Reshaping a helical minibinder against a Methylobacterium Hpt domain

The site posed a problem of mixed chemistry: a helical surface where leucine, isoleucine and flexible methionine side chains lay among arginines and acids. A binder had to cover the greasy parts without stranding polar groups away from water. The target was an Hpt domain-containing protein from Methylobacterium. All structures and binding outcomes here came from a model, and none was measured.

Target sequence: MTDDAAGPGAPEMEALPVVDRESHQDLRDMIGVPTVERLVLRLIELMRAAFHGEARDAVAQEAHGLISTAGMMGCPRLAEVCRRLELAAQGGQDYAALLAEARRTRDLTAAALSGAAPGGPT

Starting binder, 94 residues: SRRDDDERDFDEVIKIIRRIIAIIKRNGPPDSDEIKKLLSEVKYLTSDPFSEIIAAAIANSPNPEAVIKALEKLLRMVRRIKDRFDRRDRRRRR

Here is the predicted structure of the unmutated complex.
């Protein structure tokens, strides 16, 4: 784990919403529902492709590719866990716990963006 | 480094949104050619959906005042994301 992430990361990340509902609604108001839906589908596709292996370089690249898109689409927990994961993997630290957290957060985020349908392969 | 690229992307997006707002304020109706160049610059600088989001905000707004309001809200959203990352860095240094 990273010393600069300081102690257990999960409580701090659990304080961040999986989907920031106000930000997501603001985005719908600004750019329209169809555009948000297309961008959500792209984010889901990025999530589906991410974190299936454990190789350091792949994990870092996949985390990097999610940070800005998750942040802009109102998914702050996913953005934060991916940021921490990228830093740990690039820094040569043990990132196994952060990878597990990223996988859980990826799945929670996909479920939340799909509405009431939890988890699953979507 | 990839961290440097992420920080640069947010800063560049912020600068470009400000430039688009300034163009619209000076000309009233949006200048589509100059704004198209700026959107191309965002698309070139990032692989993220910023250019698409900015373009959609312009297209979804019924008049120049609405465009400015939408872009100012978008600017606040991008700044909030950037500040969250910056706050994380400051906490690491503490």

The starting binder used mainly helix 3 (around positions 49 to 60) and helix 4 (around 73 to 85). Each step applied swaps to the reference, the best design so far. Residues belong to the binder unless assigned to the target.

1. What R3->S/E52->D/A57->I/L74->F did to predicted binding was weaken it. On helix 3, D52 kept the salt bridge to target R42, and I57 pressed against target M30 and I31, which alanine had only grazed. On helix 4, F74 traded target M30 for M72, while I53 lost that same M72 and F50 lost target S68. The added bulk may have displaced existing packing. The starting design remained the reference.

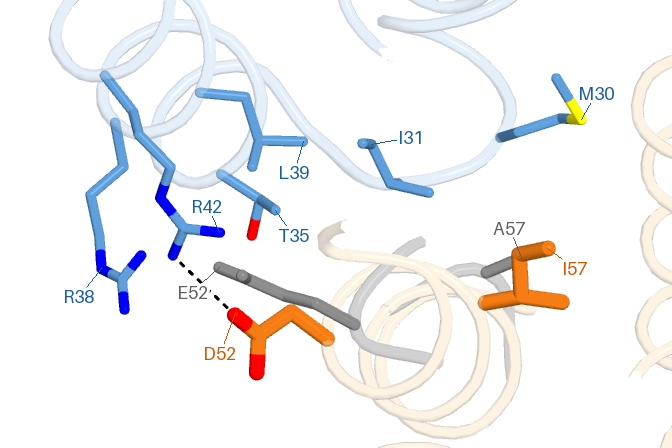
E52->D and A57->I near target M30, I31 and R42, with old side chains gray, new ones orange and target residues blue. Throughout, dashed lines are the polar contacts of just the one model drawn; some don't hold up in repeat predictions, and the text doesn't count them.

2. With R2->H/R88->D present, the binder's hold was predicted to stay about the same. In the tail, R88 had lain against target E80 but near the like charge of target R84. D88 reversed this, pairing with that arginine and facing the acid, so gain and penalty plausibly cancelled. H2 only brushed target Q90. Neither swap was kept.

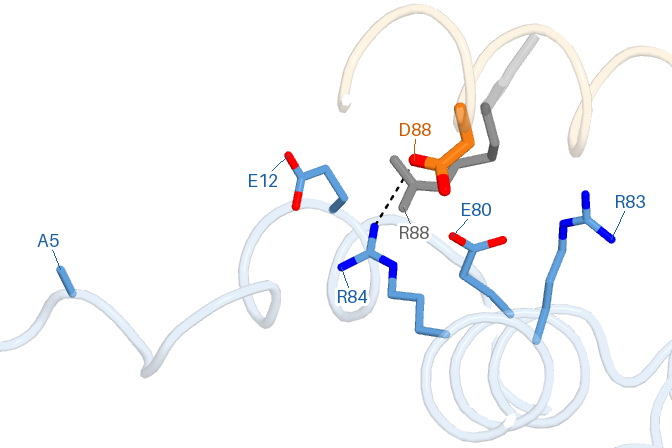
R88->D near target E80, R83 and R84.

3. Bottom line on P49->F/M77->R: improved binding in the model. Proline on helix 3 had reached only target T69, whereas F49 spread across target L39, R42, T69 and M73. M77 had rested on target L27 and M30. R77 kept L27, added target M72, and hydrogen-bonded to the target's S23 side chain and S23 and M72 backbone. Arginine suits such a border, offering a greasy stem and a polar tip. The pose shifted and D89 lost its salt bridge to target R83. Both swaps entered the reference, their separate contributions unknown.

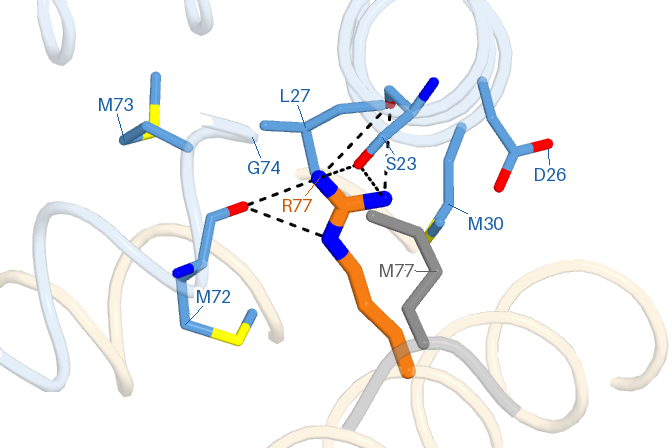
M77->R near target S23, L27, M30 and M72.

4. The predicted change in binding for A56->L/A57->E was a decrease. A56 had nestled against target I31 and T35, but leucine kept only T35, and E57 merely skimmed target M30 and I31. The pose moved, and N60 lost both target I31 and its hydrogen bond to the target M30 backbone. Helix 3 perhaps lay too close here for larger side chains. The pair was dropped.

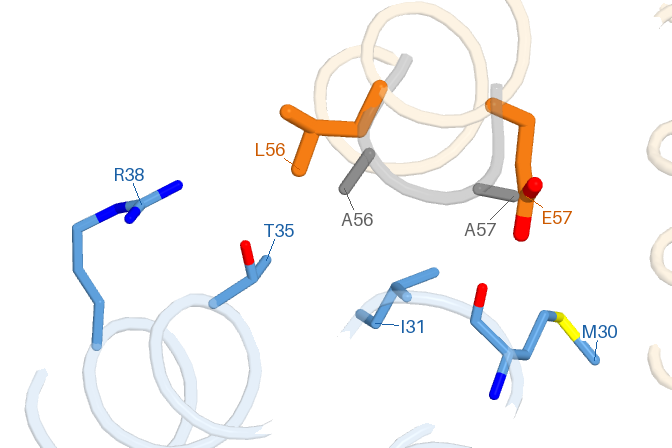
A56->L and A57->E near target M30, I31 and T35.

5. What D48->Y/I53->A/V78->N/R94->Y did in the model was weaken binding. I53 had spanned target I31, L39 and M72, of which alanine reached only I31. Polar N78 largely withdrew from target M72, and E52 lost its salt bridge to target R42. Y48 gained target L39 and R42, apparently too little to offset the thinner hydrophobic centre, while Y94 found no lasting partner. The reference stood.

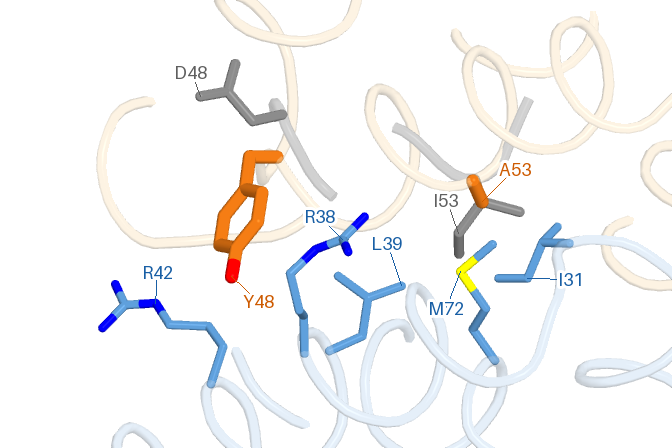
I53->A and D48->Y near target I31, L39, R42 and M72.

6. Given A56->L/R77->F/V78->I/F85->M, the binder's hold was predicted to loosen sharply. F77 covered target S23, D26, L27, M30 and M72, but could not make arginine's hydrogen bonds. I78 still met target M72, L56 lost target I31, and M85 gave up target I67 and R83. Wider nonpolar coverage at 77 did not rescue this set, which was discarded.

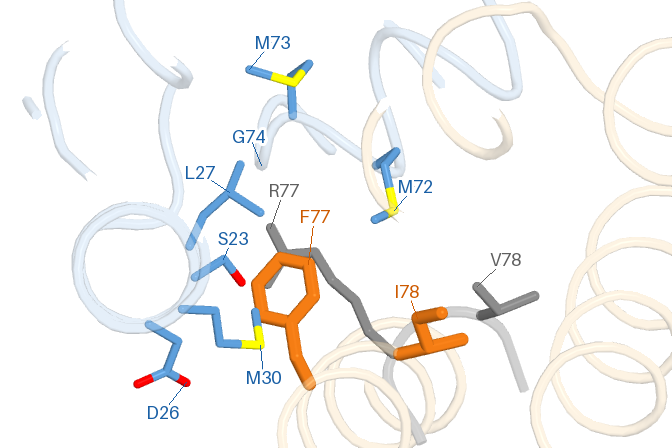
R77->F and V78->I near target S23, L27, M30 and M72.

7. Bottom line on F49->Y/E52->R/L74->M/R77->H: poorer predicted binding. E52 had formed salt bridges with target R38 and R42, whereas R52 put positive charge beside R42. H77 kept the hydrogen bond to the target M72 backbone but lost those to target S23. Y49 bonded to the target L39 backbone while leaving target R42, and M74 stayed on target M30. Repulsion and lost hydrogen bonds were both plausible costs. Nothing was carried forward.

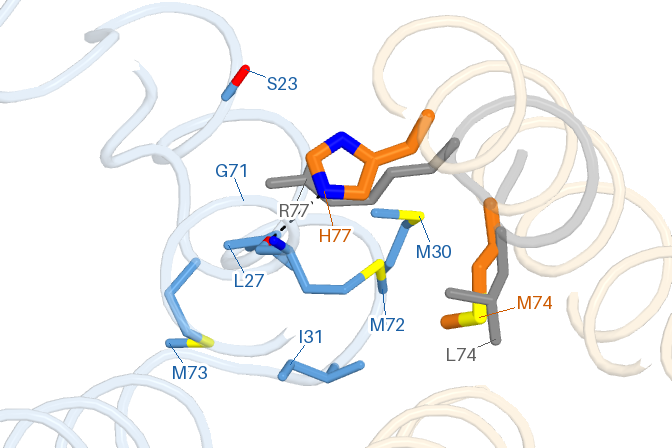
R77->H and L74->M near target S23, L27, M30 and M72.

8. The computed change for I81->K/R84->P/F85->Y/R88->Q was essentially none. K81 lay against target G71 and M72 as isoleucine had, presumably through its methylene chain. P84 and Q88 made no lasting contact, and Y85 let go of target I67 and R83. The far end of helix 4 therefore seemed to contribute little. The reference was retained.

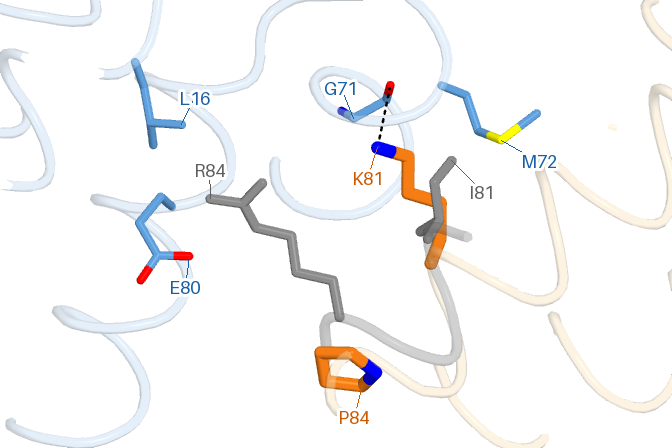
I81->K and R84->P near target G71, M72 and E80.

9. What F49->L/F50->I/L74->V/R77->E did to modelled binding was weaken it greatly. L49 lost target R42 and T69, I50 lost target S68, and V74 scarcely reached target M30. E77 kept only target M72 and none of the hydrogen bonds, as expected of a carboxylate that cannot donate to backbone carbonyls. Both helices surrendered contact at once, and the set was dropped.

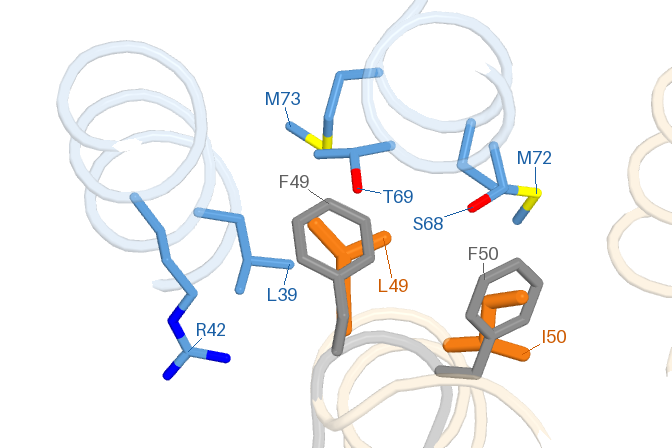
F49->L and F50->I near target L39, S68, T69 and M72.

10. With R88->Q/R94->L in place, the predicted hold stayed much as it was. Neither tail arginine had a steady partner. Q88 settled against target E80 and R83, and D89 regained its salt bridge to the latter, while L94 stayed free. Such peripheral contacts probably earned little in competition with water. The swaps were not kept.

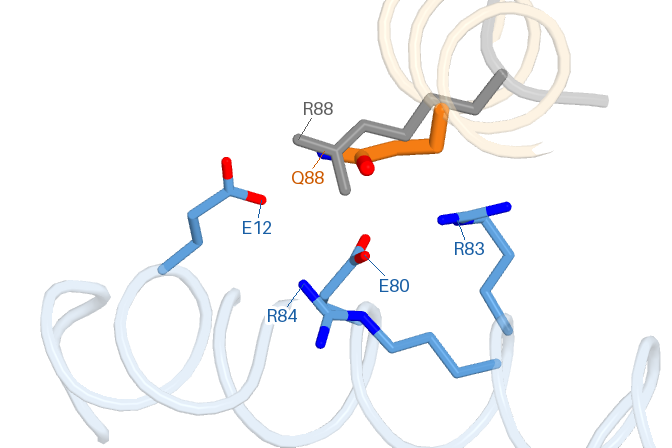
R88->Q near target E80 and R83.

11. Bottom line on D5->R/A56->G/N60->Y/L74->F: improved binding, as predicted by the model. N60 had hydrogen-bonded to the target backbone at D29 and M30; Y60 instead laid its ring over target M30, I31 and G32, where a helix ended in a loop. G56 drew back from the target, possibly making room. F74 added target M72 while retaining target M30, unlike in step 1, and F49 gained target L46. R5 had no steady contact. All four entered the reference, with no single swap isolated as the cause.

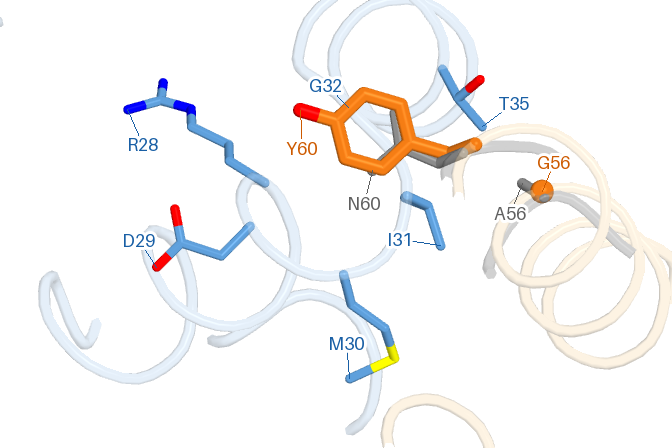
N60->Y and A56->G near target M30, I31 and G32.

12. The predicted effect of F49->Y/I53->V/F74->M/R87->L on binding was a decrease. Y49 again bonded to the target L39 backbone but lost target L43 and L46, suggesting that its hydroxyl kept the ring out of that greasy recess. Shorter V53 lost target L27 and L39, and M74 lost target M72. L87 picked up target R83 at the periphery. The reference was unchanged.

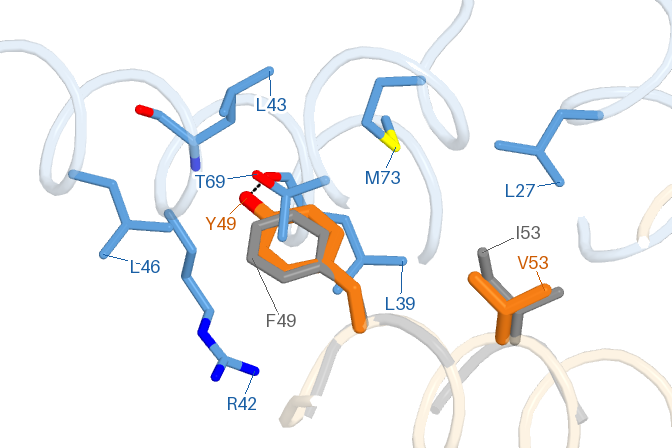
F49->Y and I53->V near target L27, L39, L43 and L46.

13. What D48->K/F74->Y/I81->P/R84->I did to predicted binding was weaken it severely. Y74 kept target M30 and M72, and position 48 stayed marginal. P81, however, abandoned target S68, G71 and M72, and I84 lost the salt bridge to target E80. The pose shifted, and R77 lost its bond to the target S23 side chain. Proline may have distorted helix 4 in the stretch that faced the target. The set was rejected.

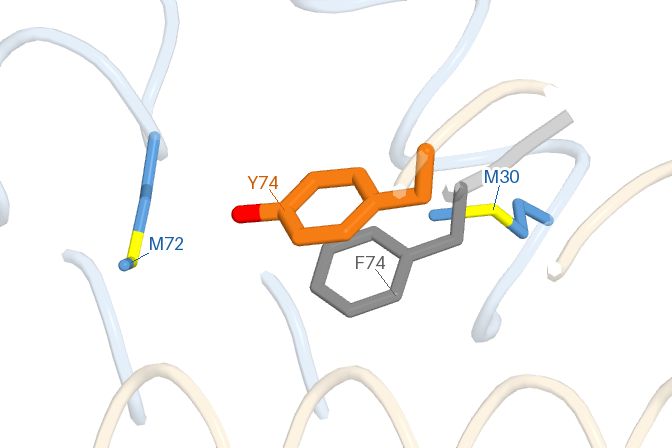
F74->Y near target M30 and M72.

14. Under F49->V/E52->S/Y60->H/F85->W, the binder's hold was predicted to loosen. V49 fell short of target R42, L43 and L46, S52 lost the salt bridge to target R38, and H60 lost target M30. W85 added target R83, which apparently could not compensate for shrinking side chains along helix 3. None was kept.

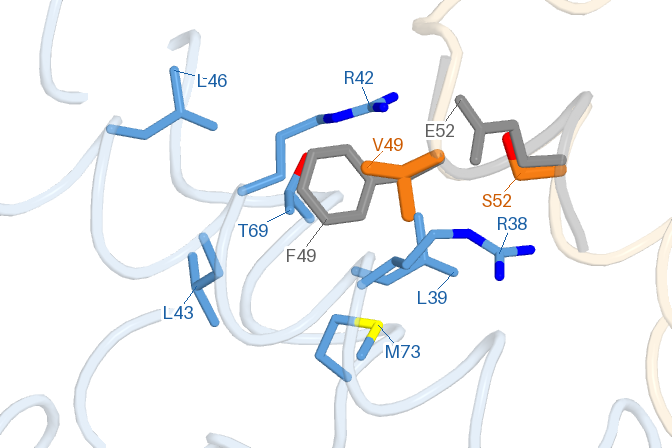
F49->V and E52->S near target R38, R42, L43 and L46.

15. Bottom line on I53->V/I81->D: poorer computed binding. V53 retained target L27 and I31 but lost target L39 and M72. D81 hardly reached target S68, G71 and M72, and R77 also slipped off that methionine, leaving it less covered. Compared with lysine in step 8, aspartate offered little hydrocarbon and held its charge closer to this uncharged patch. The reference stood.

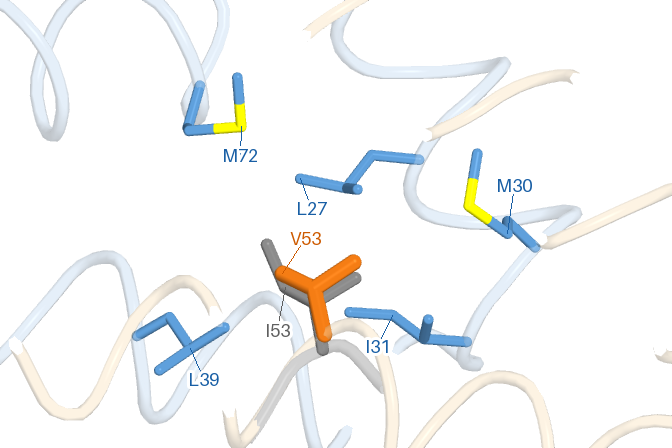
I53->V near target L27, I31, L39 and M72.

16. For R2->L/A57->I, the predicted change in binding was negligible. On helix 1, L2 met target H64 just as arginine had. I57 gained target M30 while F74 lost it, which looked like an exchange of cover with no net benefit. Neither swap was adopted.

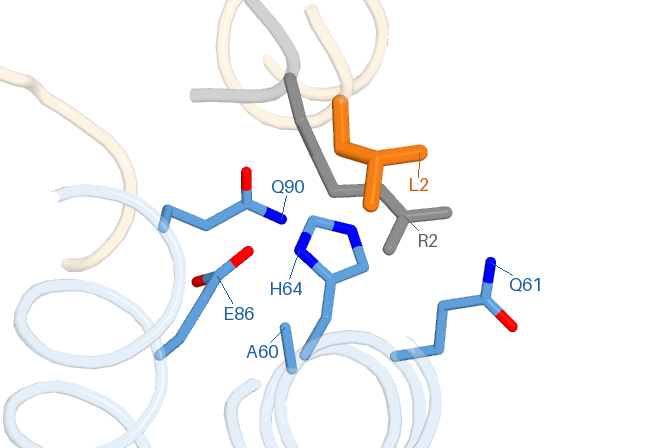
R2->L near target H64.

17. What F49->W/R84->K did to binding was, by prediction, weaken it. W49 touched the same target residues as phenylalanine, but neighbouring F50 lost target S68, perhaps pushed by the larger ring. K84 exchanged target A79 and the salt bridge to target E80 for target I67. The contacts did not settle which swap was responsible, and both were dropped.

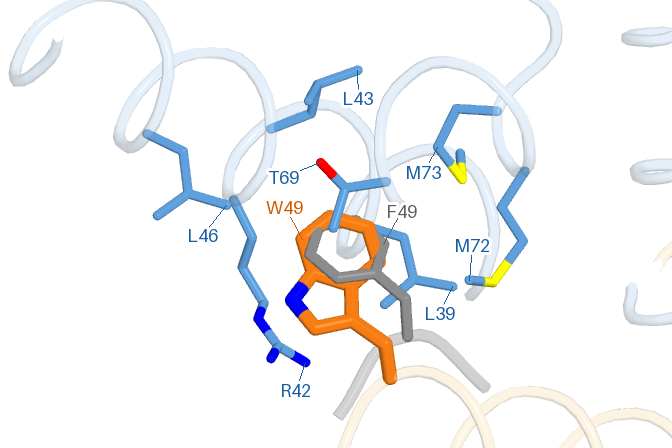
F49->W near target L39, L43, L46 and M73.

18. With A57->L/R87->P present, the hold was predicted to loosen markedly. L57 leaned on target M30 and I31, position 87 had no steady contact before or after, and R84 lost target A79. These small differences did not explain so large a drop. The reference was retained.

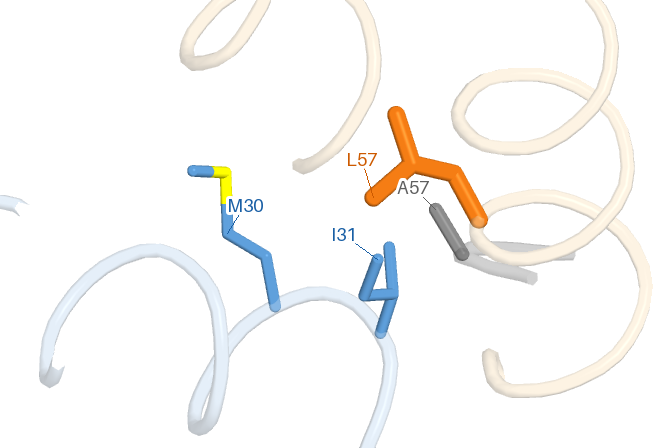
A57->L near target M30 and I31.

19. Bottom line on D48->E/K73->W: predicted binding about the same. The longer E48 formed a salt bridge with target R42, and W73 on helix 4 added target L27 to lysine's contacts with target D26 and M30. F74 again lost target M30, so gains and losses may have balanced. The pair was not kept.

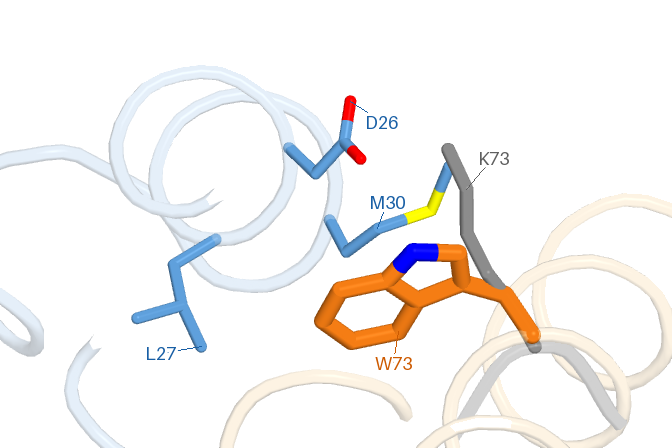
K73->W near target D26, L27 and M30.

The best design was that of step 11, carrying D5->R/P49->F/A56->G/N60->Y/L74->F/M77->R. It was predicted to bind better than the start, with a confidently modelled interface.

Final binder: SRRDRDERDFDEVIKIIRRIIAIIKRNGPPDSDEIKKLLSEVKYLTSDFFSEIIAGAIAYSPNPEAVIKALEKFLRRVRRIKDRFDRRDRRRRR

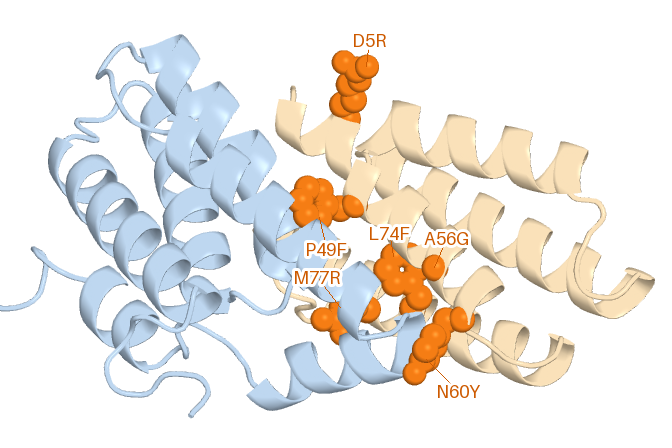
The whole final complex, with the target pale blue, the binder pale orange and side chains that differ from the start as orange spheres.

The predictions favored a continuous hydrophobic face on helices 3 and 4, though grouped swaps made each preference an inference. F49 filled the recess at target L39, L43, L46 and M73; designs with smaller residues, tyrosine or tryptophan there all fared worse. I53 spanned target L27, I31, L39 and M72, while F50, F74 and a side chain with enough hydrocarbon at 81 helped enclose that methionine. Y60, with a small residue at 56, covered target M30 to G32. At the polar borders, the model favored arginine at 77 for hydrogen bonds to target S23 and the M72 backbone, and glutamate at 52 near target R38 and R42.

The predictions argued against shortening I53, leucine at 56, positive charge at 52, and proline or aspartate at 81. Extra bulk at 57 and new contacts from the tail brought no predicted gain.